# Tuning a nanobody against an archaeal N-acetyltransferase

The target is an N-acetyltransferase, or possibly one domain of it, from a Thermoprotei archaeon.

Target sequence: MFNNGIIMEYEVLHRPHLKKFLIRLAPGKYAYLGYDIKEGKLYIESTYTPPEFRGRGIARRLVLEAIKYAEENNLKIVSICSYAVRFFEKNPEYKRILAE

The binder is a 122-residue nanobody, numbered sequentially rather than by an antibody scheme.

Starting sequence: QVQLQESGGGLVQAGGSLRLSCAASGNTSNITVSGWYRQAPGKEREFVASINTGGNTNYADSVKGRFTISRDNAKNTVYLQMNSLKPEDTAVYYCAVEIEVDYDDLQDELYWGQGTQVTVSS

This is the structural model for those sequences.
Amino acid sequence: MFNNGIIMEYEVLHRPHLKKFLIRLAPGKYAYLGYDIKEGKLYIESTYTPPEFRGRGIARRLVLEAIKYAEENNLKIVSICSYAVRFFEKNPEYKRILAE
Amino acid sequence: QVQLQESGGGLVQAGGSLRLSCAASGNTSNITVSGWYRQAPGKEREFVASINTGGNTNYADSVKGRFTISRDNAKNTVYLQMNSLKPEDTAVYYCAVEIEVDYDDLQDELYWGQGTQVTVSS
């Protein structure tokens, strides 16, 4: 049986007015995915993870949350930032959501 | 308008333990994440441990398994239990909190304690 707390330890906050998905990692430290929505498409424009928190799957968690949001809202994704481009290259099962 | 009061620092031999406390007072209702940083002489301040309102914790790789962060919401106090201390843990330890001032604008304010010295002798 999976321990969902361990697998999903990073709670993602969604701030649509800022066009960001965010994770608060520590005081003064957070990760984010920035997007824009135009013409039925969600453009993943940026991702950021503080250097000392890299290598923990944080950017992956953020992209997965953006995919979930796009699916729930019938949006297709355009991957702009380099991390997102690589994510879809390495995880072809998610390519069905891409607009391209 | 948040004040942080740290306690529990001191001198300890390698292999020993200390427990740091950080009591928050003032307008504490919107604290979103609390944590500990440390700074050794001649080095940059570095992240040690954090805990958010949902109880999720993060640790620097160098302290994982030895340090435990915890929170007592009734006392607005965050603790850092430091076990198996090493000379490399010698530093000034700073408590920090982040407060969400305006949800709609996502204006977070960062508050620091004054620091408490931890010295681990070999």

The site centers on the target's strand and turn from Leu22 to Tyr30, flanked by Met8 through Leu18 and by Phe53 and Arg56. Every structure and binding effect described here is computed, not measured.

Each mutant is built on and compared with the baseline, the best design so far.

## 1. Positions 33 and 56

Changing the binder's valine 33 and asparagine 56 both to isoleucine makes predicted binding stronger. In CDR1, Ile33 keeps valine's contacts with target Ala26 and Pro27 and also reaches Arg24 and Leu25. In CDR2, Ile56 trades a hydrogen bond to the target's Glu9 backbone for packing against Glu9 and Tyr10. Either could supply the gain, and both enter the baseline.

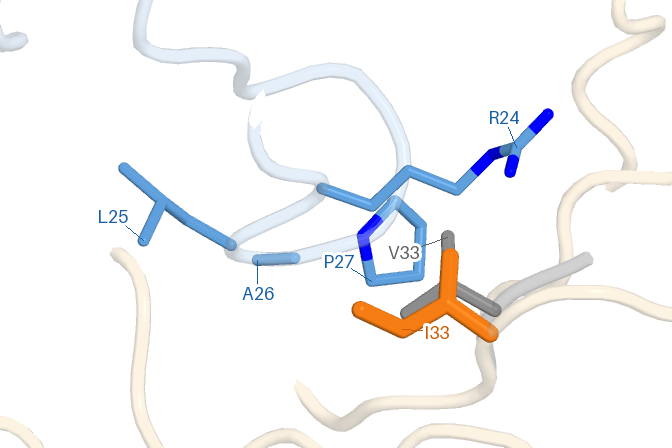
Valine 33 (gray) to isoleucine (orange), beside target residues Arg24 through Pro27 (blue). In every panel, a dashed line is a polar contact in that particular model; only those that persist from model to model count as bonds in the text.

## 2. Positions 59 and 98

With tyrosine 59 to tryptophan and glutamate 98 to lysine, the mutant ranks far worse. It has no reliable docked position. Tyr59 bonds to target Arg56 through its backbone, which tryptophan could in principle preserve. Glu98, in CDR3, hydrogen-bonds to target Tyr30 and the Gly28 backbone, making the charge reversal the likelier, though unproven, cause.

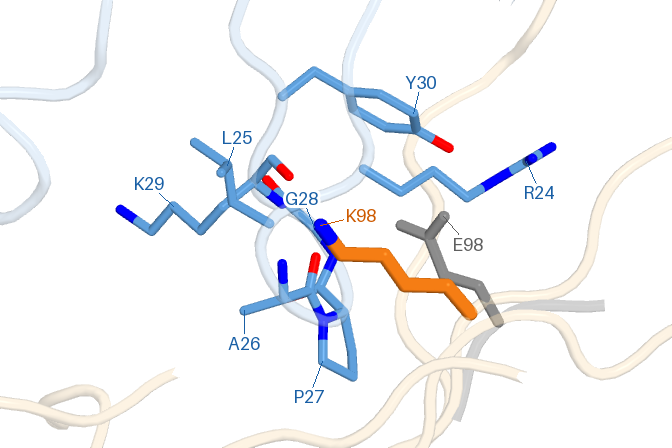
Glutamate 98 to lysine, overlaid on the baseline pose near target Pro27, Gly28 and Tyr30.

## 3. Position 53

Threonine 53 to serine leaves predicted binding about the same. Neither version of this CDR2 residue consistently contacts the target, so its methyl group seems dispensable. The baseline keeps threonine.

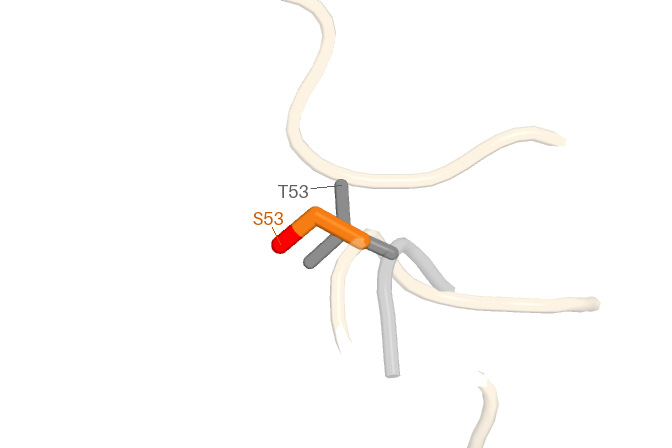
Threonine 53 to serine, with no target residue near enough to show.

## 4. Position 50

Serine 50 to tyrosine makes predicted binding much weaker. This CDR2 serine hydrogen-bonds to the target's Leu25 backbone and rests against Ala26. An aromatic ring probably cannot fit so near the strand, and the mutant finds no convincing placement.

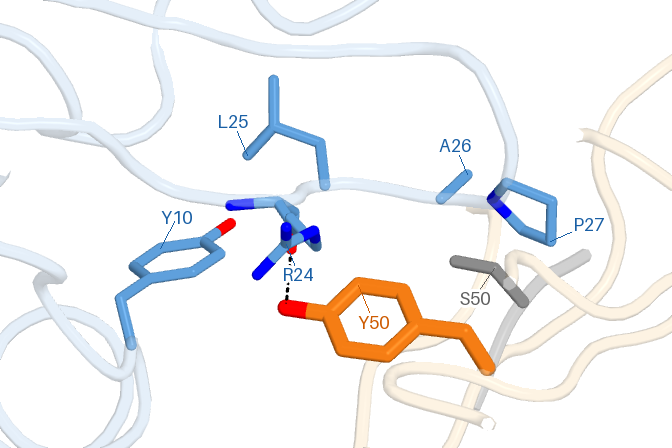
Serine 50 to tyrosine, beside target Tyr10, Leu25 and Ala26.

## 5. Position 50

Serine 50 to isoleucine ranks far worse, also without a dependable pose. Isoleucine is smaller than tyrosine, but still adds bulk and has no hydroxyl to offer target Leu25. The position appears to need something small and polar.

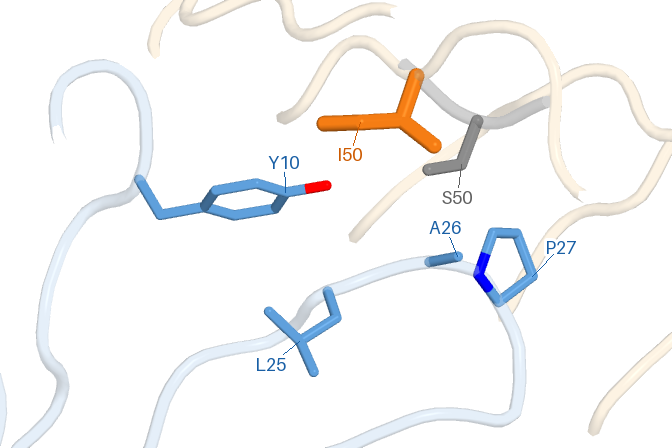
Serine 50 to isoleucine, beside target Leu25, Ala26 and Pro27.

## 6. Position 105

Predicted binding is much weaker with aspartate 105 to threonine. In CDR3, aspartate only grazes target Leu18, and threonine only grazes His17. Elsewhere, binder Thr32 loses its hydrogen bond to target Arg24. These small shifts do not readily explain the large drop.

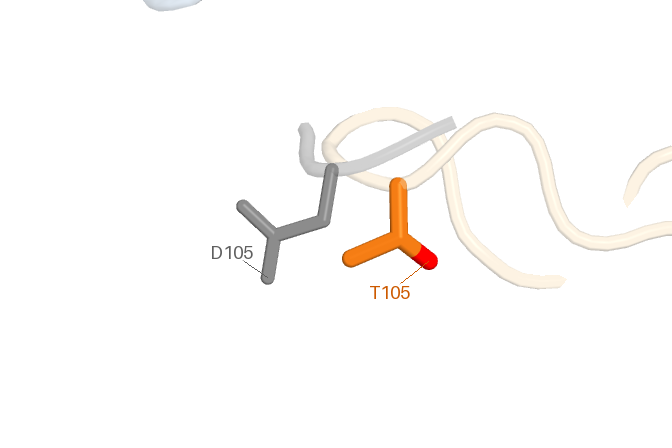
Aspartate 105 to threonine, with no target residue within drawing range.

## 7. Positions 32 and 96

Pairing threonine 32 to tryptophan with alanine 96 to phenylalanine ranks far worse. In the baseline, Thr32 hydrogen-bonds to target Arg24 and Ala96 nestles against Pro27. Either new ring could crowd these close contacts, and the complex no longer settles into a clear arrangement.

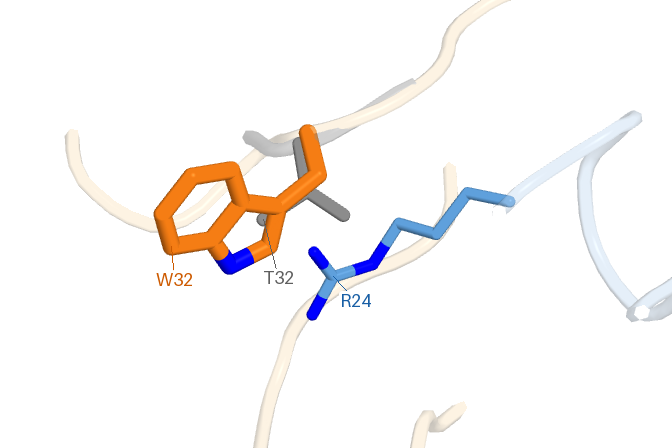
Threonine 32 to tryptophan, overlaid on the baseline pose beside target Arg24.

## 8. Positions 56 and 104

Isoleucine 56 to aspartate plus aspartate 104 to serine gives much weaker predicted binding. No trustworthy pose emerges. Asp56 would put negative charge near target Glu9 and Glu11, while Ser104 shortens a residue that rests on target His17. Repulsion is plausible, but the two effects cannot be separated.

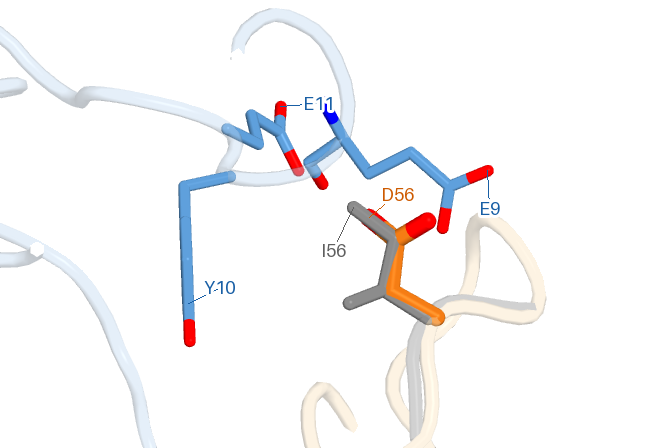
Isoleucine 56 to aspartate, overlaid on the baseline pose near target Glu9, Tyr10 and Glu11.

## 9. Positions 98 and 100

The mutant combining glutamate 98 to arginine and glutamate 100 to tyrosine ranks far worse. Its placement is uncertain. Glu100 forms salt bridges with target Arg15 and Arg24 that tyrosine cannot make, and Arg98 brings positive charge toward the same basic face. Either may undermine the charge match.

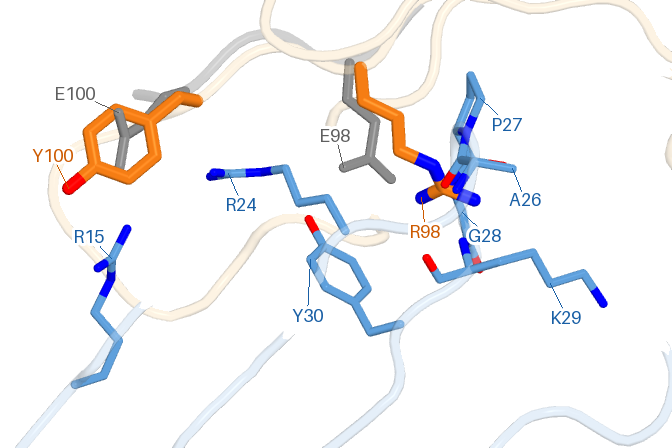
Glutamate 98 to arginine and glutamate 100 to tyrosine, overlaid on the baseline pose near target Arg15, Arg24 and Tyr30.

## 10. Positions 52 and 104

Asparagine 52 to threonine with aspartate 104 to glutamate gives stronger predicted binding. Position 52 shifts from brushing target Glu11 to brushing Arg24, and Glu104 swaps packing on His17 for light contact with Arg15, His17 and Leu18. Binder Ile56 gains contact with Glu11, while Asn58 loses its bond to the Leu25 backbone. The contacts offer no clear explanation, but both substitutions carry forward.

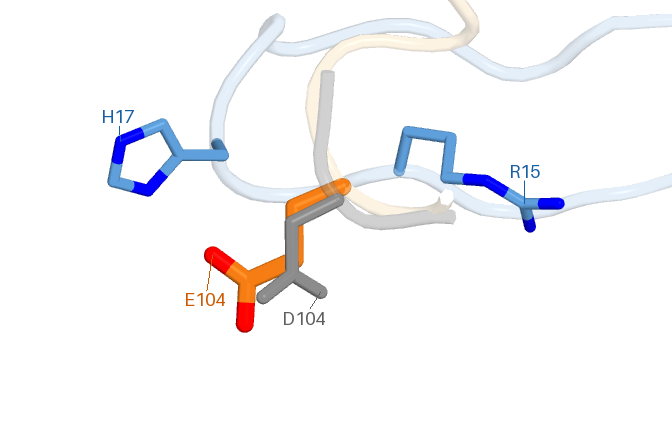
Aspartate 104 to glutamate, near target Arg15 and His17.

## 11. Positions 56 and 58

Isoleucine 56 to tryptophan, together with asparagine 58 to serine, ranks worse. Trp56 reaches target Met8 but gives up Tyr10. Asn58 packs against target Phe53 and hydrogen-bonds to Arg56, whereas the shorter serine only skims them. Either loss could matter.

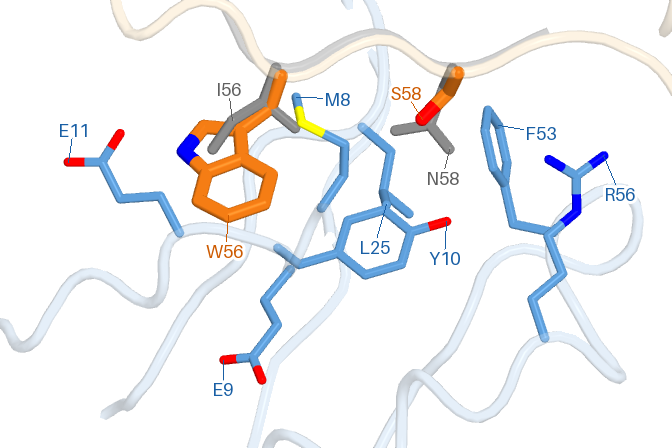
Isoleucine 56 to tryptophan and asparagine 58 to serine, near target Met8, Tyr10, Phe53 and Arg56.

## 12. Position 106

With leucine 106 to phenylalanine, predicted binding is stronger. Leucine lies against target Leu22 and Tyr30, and phenylalanine extends this CDR3 contact to Leu13, Arg15 and Arg24. The ring likely covers more of a patch formed by hydrophobic residues and arginine stems. Phe106 joins the baseline.

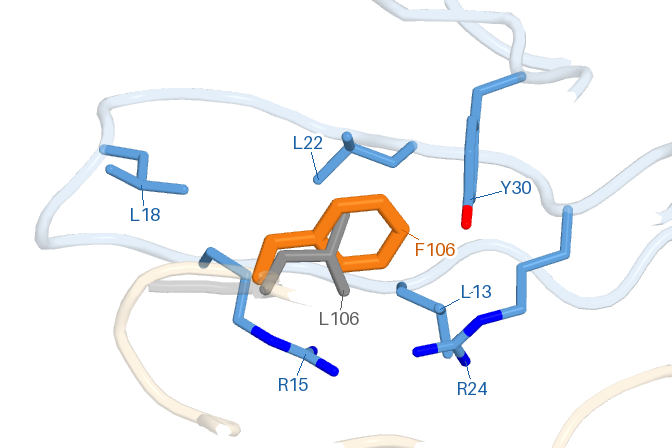
Leucine 106 to phenylalanine, among target Leu13, Arg15, Leu22, Arg24 and Tyr30.

## 13. Positions 50 and 108

Serine 50 to glycine plus aspartate 108 to serine ranks worse. Gly50 loses serine's hold on target Leu25 and Ala26. Ser108, in CDR3, forfeits a salt bridge with target Arg24 and a hydrogen bond to Tyr30. Both remove polar contacts, so neither can be singled out.

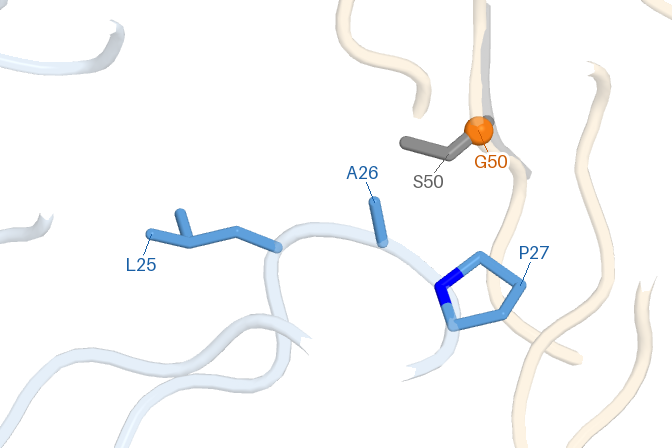
Serine 50 to glycine, beside target Leu25, Ala26 and Pro27.

## 14. Position 97

Valine 97 to leucine leaves the ranking essentially unchanged. Both side chains make only marginal contact with target Pro27. Binder Thr32 loses its bond to Arg24 at no evident cost, suggesting that bond alone is not decisive. Valine stays.

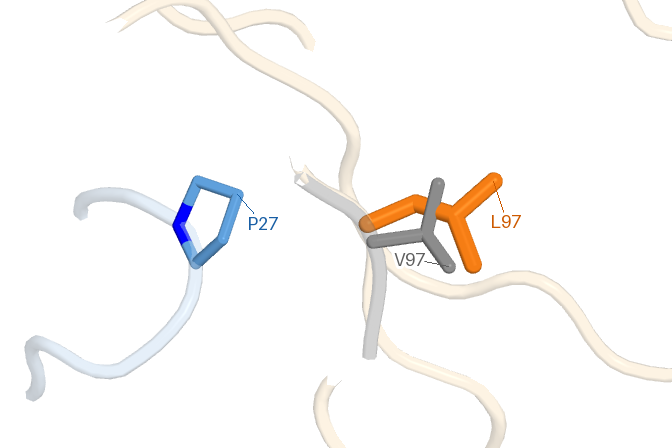
Valine 97 to leucine, near target Pro27.

## 15. Positions 33 and 103

Predicted binding is much weaker for isoleucine 33 to serine with tyrosine 103 to lysine. Ser33 no longer reaches target Arg24 or Leu25, and binder Tyr37 loses its packing on Pro27. Lys103 retains tyrosine's contacts with target Arg15 but sets like charges together. Either substitution could hurt, despite hydrogen bonds gained at binder Asn58 and Glu104.

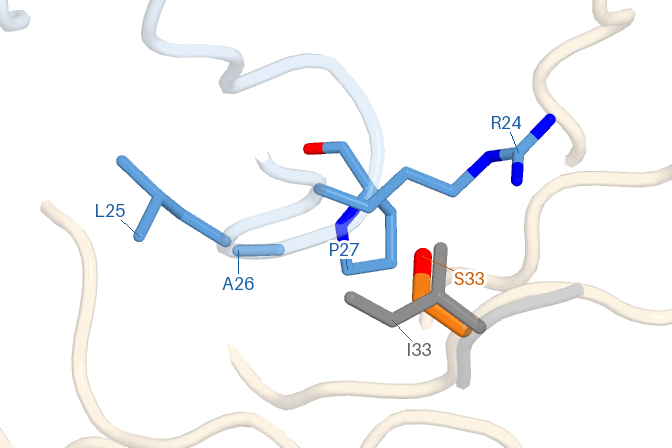
Isoleucine 33 to serine, beside target Arg24 through Pro27.

## 16. Position 106

Phenylalanine 106 to glycine ranks far worse. The ring's packing across the target's Leu22 patch disappears, leaving faint contact with Arg15 and His17, and binder Asp105 loses a hydrogen bond to His17. Glycine, leucine and phenylalanine together suggest that this position rewards hydrophobic bulk.

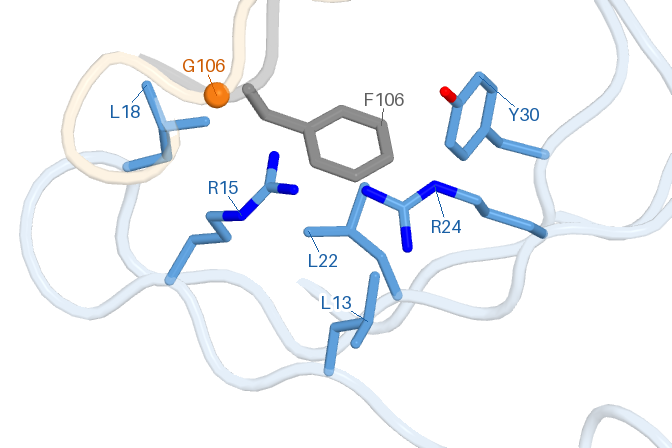
Phenylalanine 106 to glycine, near target Leu13, Arg15, Leu22, Arg24 and Tyr30.

## What this target wants

The best design is mutant 12, carrying Ile33, Thr52, Ile56, Glu104 and Phe106. It ranks far better than the start, with a confidently predicted interface.

Final sequence: QVQLQESGGGLVQAGGSLRLSCAASGNTSNITISGWYRQAPGKEREFVASITTGGITNYADSVKGRFTISRDNAKNTVYLQMNSLKPEDTAVYYCAVEIEVDYEDFQDELYWGQGTQVTVSS

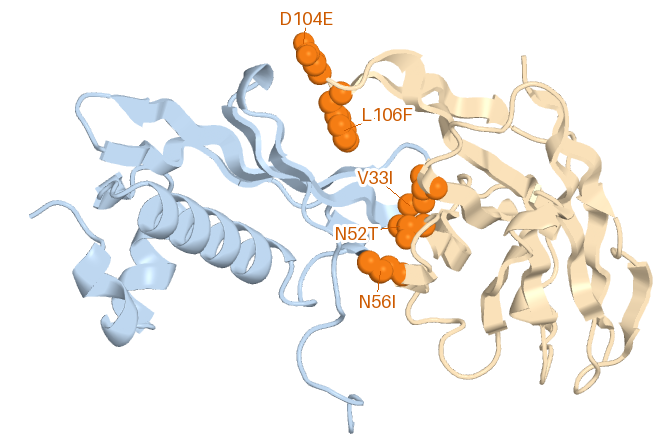
The final complex, with the target pale blue, the binder pale orange and the substituted side chains as orange spheres.

The predictions favor an aromatic ring at binder position 106, over target Leu13, Leu22 and Tyr30, and a small hydroxyl-bearing residue at 50, against the Leu25 backbone. Single substitutions support both, along with keeping Asp105.

Evidence from paired substitutions favors isoleucine at 33 and 56, asparagine at 58, and acidic side chains at 98, 100 and 108, facing the target's Gly28, Tyr30, Arg15 and Arg24. The binder's framework completes the interface, with Tyr37 on target Pro27, Phe47 on Ala26 and Phe53, and Asp61 paired with Arg56, though none is varied here.

The predictions argue against bulk at binder position 50 and against stripping the side chain from 106. More tentatively, they disfavor large rings at 32 or 96, negative charge at 56, and positive charge at 98 or 103.